The target was the PilZ domain of the flagellar brake protein YcgR from Leptothrix cholodnii: QRRDGFRVRPVGHACPELQLRVSGPTDTELTLRVLDLSHGGLALFLPDDQPALPVGTSVRAARLALDPLTQVQVALRVVHVAPLKESAHGSRLGCEIEGLSGVASRTLQRYID

The starting binder was a three-helix miniprotein of 82 residues: MKKLLKEAKALYDELEKVASRFEGMPGADAVMESARRLRAKLAKAIKELEKDPSPESYERAQDIYERARRLYNILERALRRQ

The two are predicted to dock like this:
Amino acid sequence: QRRDGFRVRPVGHACPELQLRVSGPTDTELTLRVLDLSHGGLALFLPDDQPALPVGTSVRAARLALDPLTQVQVALRVVHVAPLKESAHGSRLGCEIEGLSGVASRTLQRYID
Amino acid sequence: MKKLLKEAKALYDELEKVASRFEGMPGADAVMESARRLRAKLAKAIKELEKDPSPESYERAQDIYERARRLYNILERALRRQ
């Protein structure tokens, strides 16, 4: 019985984007690159040419595209904002994931693992 | 070259003006912060291009200018919808 012949796809390489709409003075729909995923959160790249999303910003129905065939709806709250190095031309948004269905939660957990 | 510097300096001022028009609106602080950060990058790129004109400093200034222009356009469009 062989144990080493099959691999699971690496986490982080297959999770390209999060689509969300932010209410506010600019009222924009954004598609942001996901920088990393973890148990209760994710980090997003917000380009410098988009309005800032301050700590406390909530999005109830963001769509997380884990790969071309796998999408989950998540609720998010921005809990941390940090500028990236100047050459990256953007900020890292640390977000807490909220309000997952049991199916969505299992899907996300499997993708992280 | 000199055209980019002229346009970038003008945008530096215009971005502040457009952002300030959000004063008093909910979420104005985030708009002002966005403008502040990008204006700072634009000012740095202008200074670097003036100090050491090169293909590299020109490309950096052009890139920051285009990013600042995009933010300006987003803000200006939002104000027109008011």

The site consisted mainly of two target loops. One ran from Gly24 to Asp27. The other carried the acidic pair Asp48 and Asp49, followed by Gln50 and the nonpolar Pro51, Ala52 and Pro54. The target's Glu86 and His89 lay nearby. All structures and effects on binding described here were computed, and none was measured in an experiment.

## Ala28 to Gly and Asp63 to Ser

In the starting binder, Ala28 on helix 2 made no lasting contact with the target, while Asp63 on helix 3 hydrogen-bonded to target His89. Replacing both was predicted to be beneficial, and this mutant became the best design so far. Gly28 grazed target Pro25, and Ser63 gave up the hydrogen bond. Elsewhere, binder Lys41 settled against target Glu86, and binder Leu71 against target Gln50. Neither substitution was tried alone, so the credit belongs to the pair.

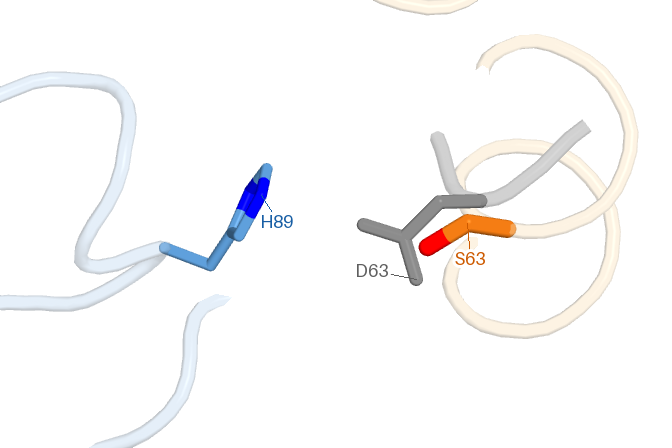
Asp63 to Ser beside target His89, with the old side chain in gray, the new one in orange and the target in blue. Here and below, any dashes link polar atoms that lie close in one sampled model; some don't hold up in repeat predictions, and the text doesn't count them.

## Ala78 to Met and Arg81 to Gln

Near the end of helix 3, Ala78 rested against target Thr26, and Arg81 hydrogen-bonded to that residue's backbone. The double substitution was predicted to be strongly deleterious and was dropped. The mutant could not be placed reliably on the target. Methionine may have been too large for a spot so close to the loop, though its effect was not isolated.

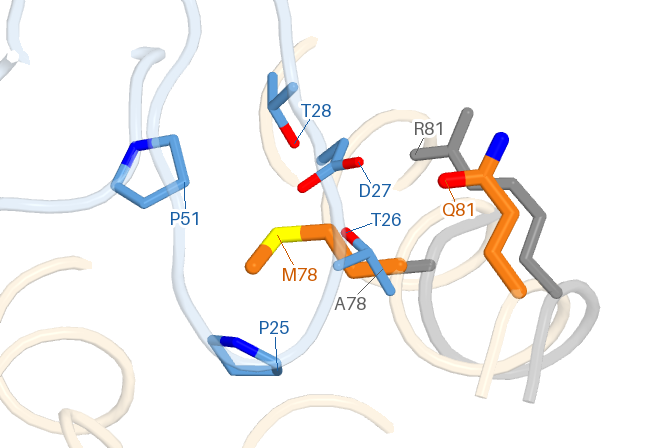
Ala78 to Met and Arg81 to Gln, with target Pro25 through Thr28 and Pro51.

## Ala30 to Pro

The binder's Ala30, early in helix 2, lay against target Ala52 and Pro54. Proline here was predicted to be neutral and was not kept. It touched the same partners, suggesting that either compact, nonpolar side chain suited this patch.

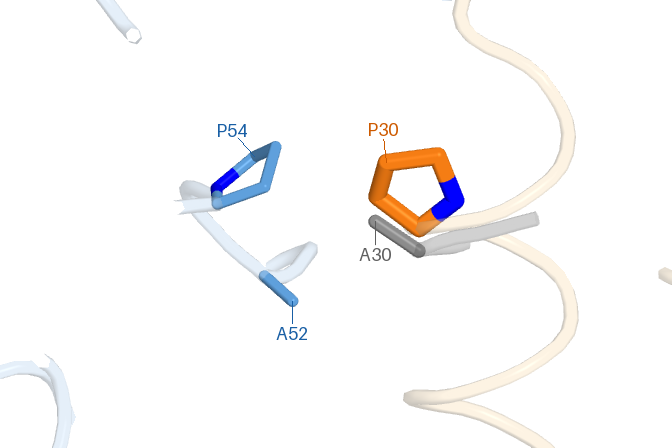
Ala30 to Pro, with target Ala52 and Pro54.

## Leu71 to Phe

From helix 3, Leu71 nestled against target Asp49, Gln50 and Pro51. The prediction for phenylalanine was strongly deleterious, so leucine stayed. The ring reached the same residues, but binder Ile74 lost target Pro51, and binder Ala30 lost target Pro54. A larger, more rigid side chain may have held the loop away from the rest of the binder.

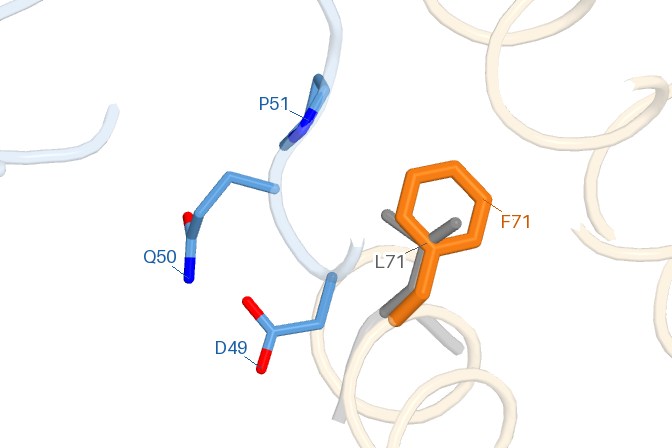
Leu71 to Phe, with target Asp49, Gln50 and Pro51.

## Lys41 to Leu

Lys41 on helix 2 formed a salt bridge with target Asp48 and leaned on target Glu86. Leucine was predicted to be deleterious and was rejected. It only brushed Asp48. Losing a positive charge beside this acidic surface was the likely cost, which a new hydrogen bond from binder Arg81 to the backbone of target Asp27 did not offset.

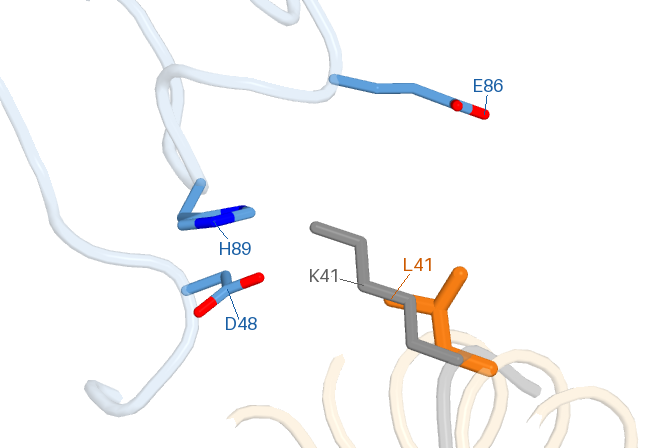
Lys41 to Leu, with target Asp48, Glu86 and His89.

## Leu38 to Lys

A turn earlier on the same helix, Leu38 also sat against target Asp48. Lysine in its place was predicted to be strongly deleterious, and the mutant, which had no trustworthy modelled complex, was discarded. Although lysine can pair with aspartate, this position may have needed a nonpolar side chain, perhaps to hold the binder's helices together.

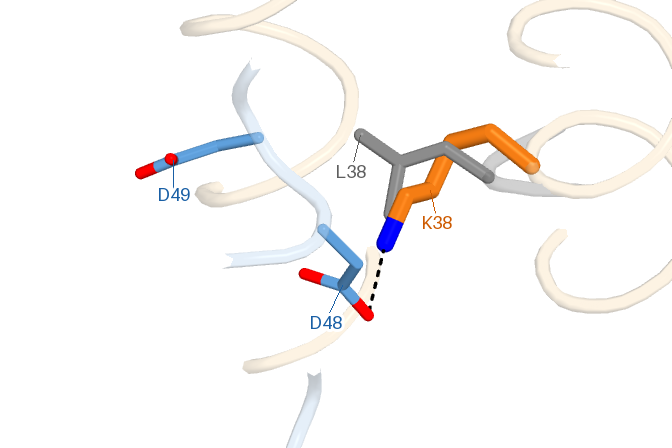
Leu38 to Lys, with target Asp48 and Asp49.

## Arg81 to Ser

This substitution shortened the binder side chain that hydrogen-bonded to the backbone of target Thr26. Its predicted effect was neutral, and arginine remained. Serine made no persistent target contact, while binder Ser34 gained one with target Pro51. The arginine's hydrogen bond thus looked dispensable, which cast more suspicion on Met78 in the earlier double mutant.

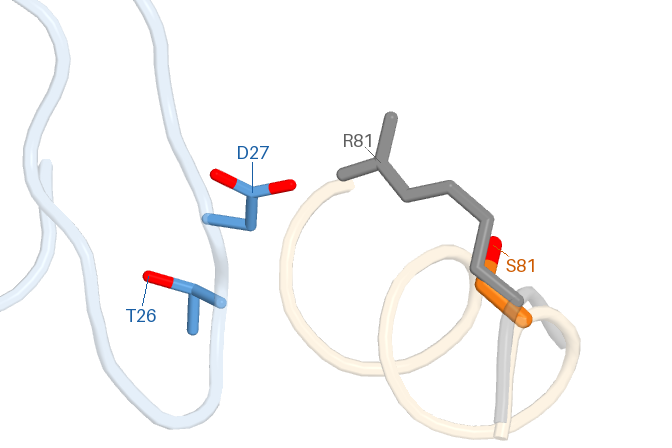
Arg81 to Ser, with target Thr26 and Asp27.

## Ala30 to Pro and Tyr72 to Leu

Binder Ala30 touched target Ala52 and Pro54, whereas Tyr72 on helix 3 had no regular partner on the target. Together the substitutions were predicted to be deleterious and were set aside. Pro30 kept the alanine's contacts and Leu72 stayed off the target, but neighbouring Leu71 lost target Gln50. Because proline alone had been neutral in the same design, the Tyr72 substitution was the likely cause, possibly through altered packing within the binder.

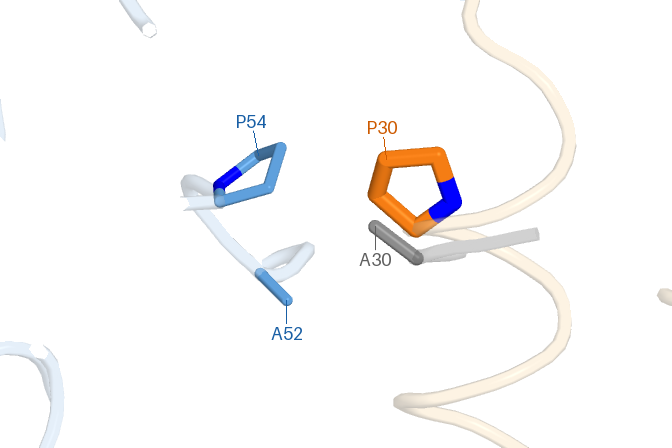
Ala30 to Pro in the double mutant, with target Ala52 and Pro54.

## Ala61 to Leu

Ala61 on helix 3 lay outside the interface. Leucine came out neutral in the prediction and was not adopted. It did not engage the target either, and the other contacts were unchanged.

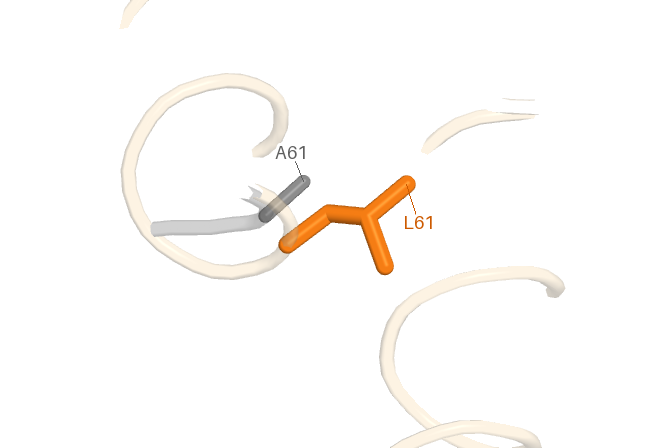
Ala61 to Leu, with no target residue near enough to draw.

## Ala78 to Gly

The binder's Ala78 rested against target Thr26. Removing its methyl group was predicted to be slightly beneficial, making this mutant the best design so far. Gly78 skimmed target Pro25 and Thr26, and binder Arg81 gained a hydrogen bond to the backbone of target Asp27, although binder Lys41 lost target Glu86. Glycine usually costs a helix some stability, but here it may have given the loop room, consistent with the poor showing of the Met78 double mutant.

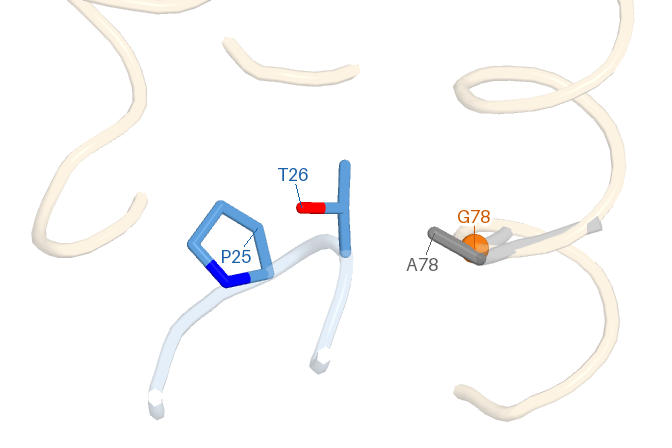
Ala78 to Gly, with target Pro25 and Thr26.

## Leu38 to Met and Glu66 to Arg

Binder Leu38 contacted target Asp48, while Glu66 on helix 3 had no stable target contact. The pair was predicted to be neutral and was not carried forward. Met38 still lay against Asp48, and Arg66 found no partner. Elsewhere, binder Lys44 gained a salt bridge to target Glu86 and binder Arg67 a hydrogen bond to target His89, but binder Arg81 approached the similarly charged target Arg21. The tolerance of methionine, unlike lysine, fitted a nonpolar role for position 38.

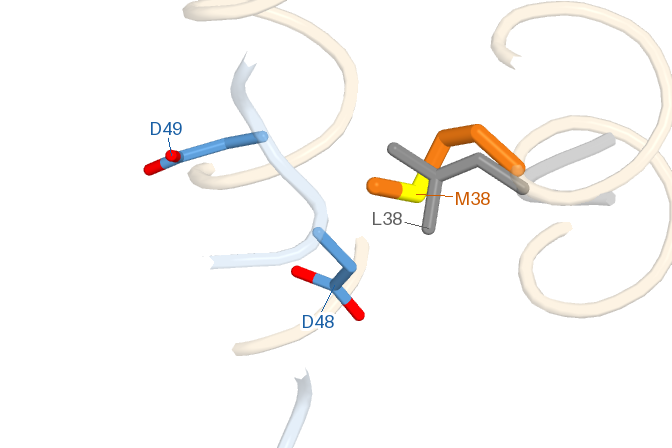
Leu38 to Met, with target Asp48 and Asp49.

## Gln82 to Val

In the best design so far, the binder's C-terminal Gln82 hydrogen-bonded to the backbone of target Pro25. Valine was predicted to be deleterious, so glutamine stayed. The new side chain made only glancing contact with Pro25 and could not form that bond, a plausible reason for the decline. Binder Arg81 also came to rest on target Asp27, close to the positive charge of target Arg21.

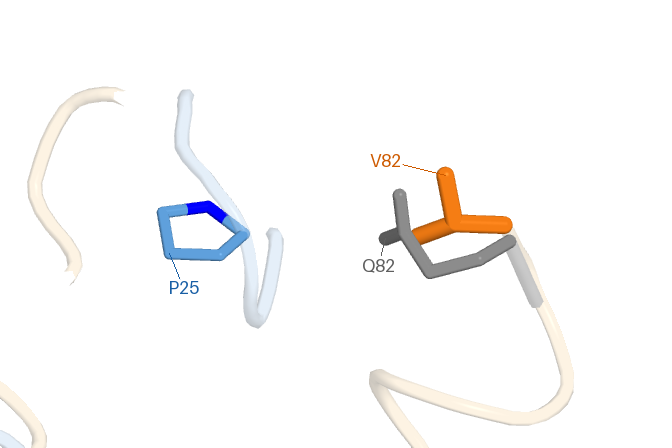
Gln82 to Val, with target Pro25.

## Ala30 to Pro alongside Gly78

Binder Ala30, still against target Ala52 and Pro54, was again replaced with proline, now in the design carrying Gly78. This time the substitution was predicted to be slightly beneficial, and the mutant became the best design so far. The contacts were unchanged and did not explain the gain. Proline may have steadied the start of helix 2, but its earlier neutral result suggested a marginal or context-dependent effect.

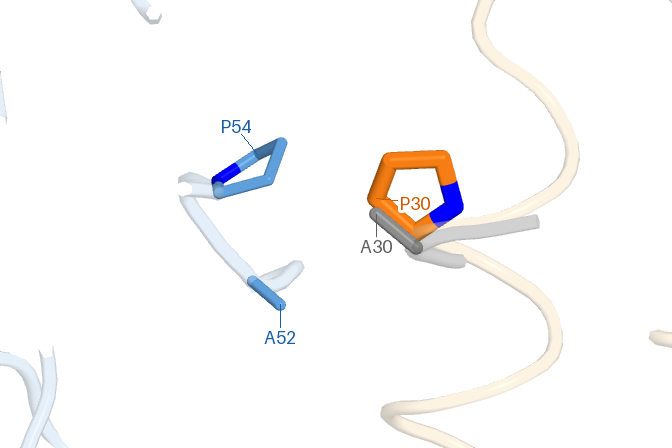
Ala30 to Pro, shown with target Ala52 and Pro54.

## Arg67 to Leu and Leu75 to His

On helix 3, Arg67 formed a salt bridge with target Asp48 and lay against target His89, while Leu75 lightly touched target Thr26. Changing both was predicted to be strongly deleterious, and neither substitution was kept. No dependable binding arrangement emerged. The lost salt bridge, a polar histidine in a formerly nonpolar spot, or both could have been responsible.

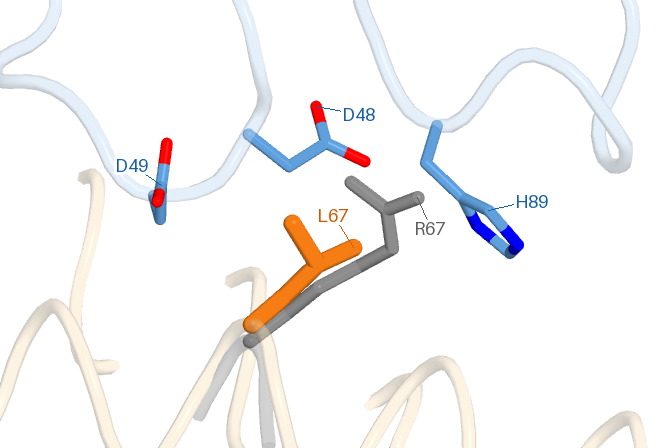
Arg67 to Leu, with target Asp48, Asp49 and His89.

## Arg36 to Asp

Arg36 on helix 2 had no sustained contact with the target. Reversing its charge was predicted to be neutral, and the substitution was left behind. Aspartate also stayed clear of the target, which probably explained why its charge mattered little, despite some shifts in the contacts of binder Arg67 and Arg81.

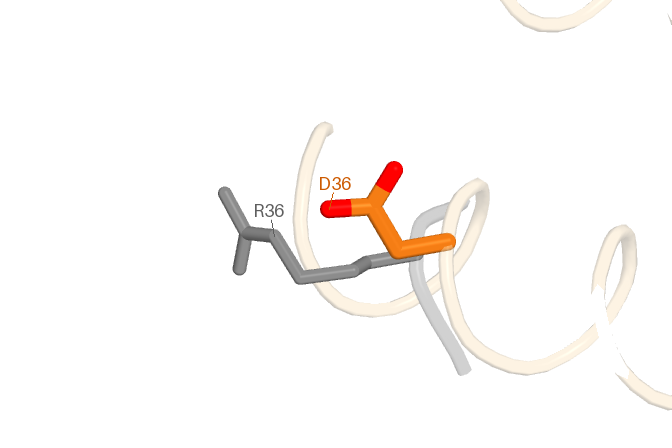
Arg36 to Asp, with no target residue close enough to show.

## Arg70 to His

Arg70 on helix 3 lay along target Asp49 and formed a salt bridge with it. For histidine the prediction was neutral, so arginine was retained. His70 stayed against Asp49 and hydrogen-bonded to it, while several contacts elsewhere were gained or lost. The hydrogen bond may have stood in for the salt bridge.

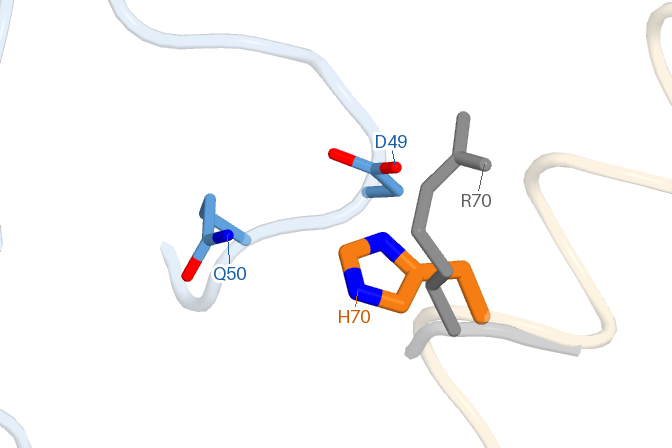
Arg70 to His, with target Asp49 and Gln50.

## The final design and what the target wants

The best design overall was: MKKLLKEAKALYDELEKVASRFEGMPGGDPVMESARRLRAKLAKAIKELEKDPSPESYERAQSIYERARRLYNILERGLRRQ

It carried Ala28 to Gly, Ala30 to Pro, Asp63 to Ser and Ala78 to Gly. Together these were predicted to be strongly beneficial relative to the start, with moderate confidence in the modelled interface.

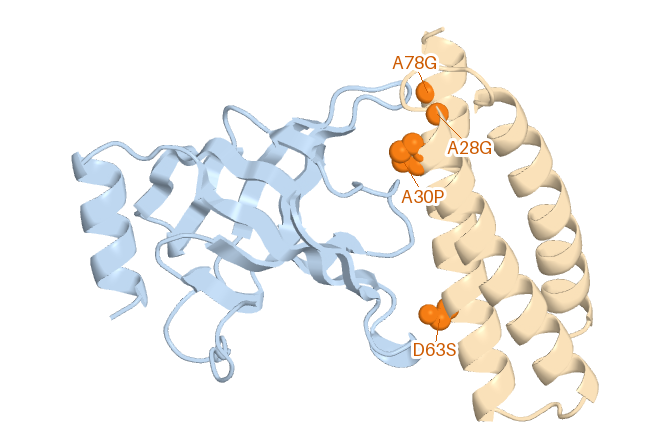
The whole final complex, with the target in pale blue, the binder in pale orange and the side chains that differ from the start as orange spheres.

The predictions favor a binder that meets the target's acidic residues with positive charge. Binder Lys41 and Arg67 paired with target Asp48, and binder Lys44 with target Glu86. Binder Arg70 paired with target Asp49, where a hydrogen-bonding histidine served about as well.

Beside these charges, they favor nonpolar side chains of fitting size. On the binder, that meant leucine or perhaps methionine at position 38, Leu71 and Ile74 around target Pro51, and a compact proline or alanine at position 30 against target Ala52 and Pro54. The target's Pro25 and Thr26 were best met by the binder's aromatic Phe22, a very small residue at position 78 and a hydrogen-bonding Gln82, while its Arg81 was replaceable by serine.

The predictions argue against lysine at binder position 38, phenylalanine at 71, and nonpolar replacements for Lys41 or Gln82. With less certainty, since the evidence came from double mutants, they also discourage adding bulk at position 78, replacing Tyr72, or changing Arg67 and Leu75 together.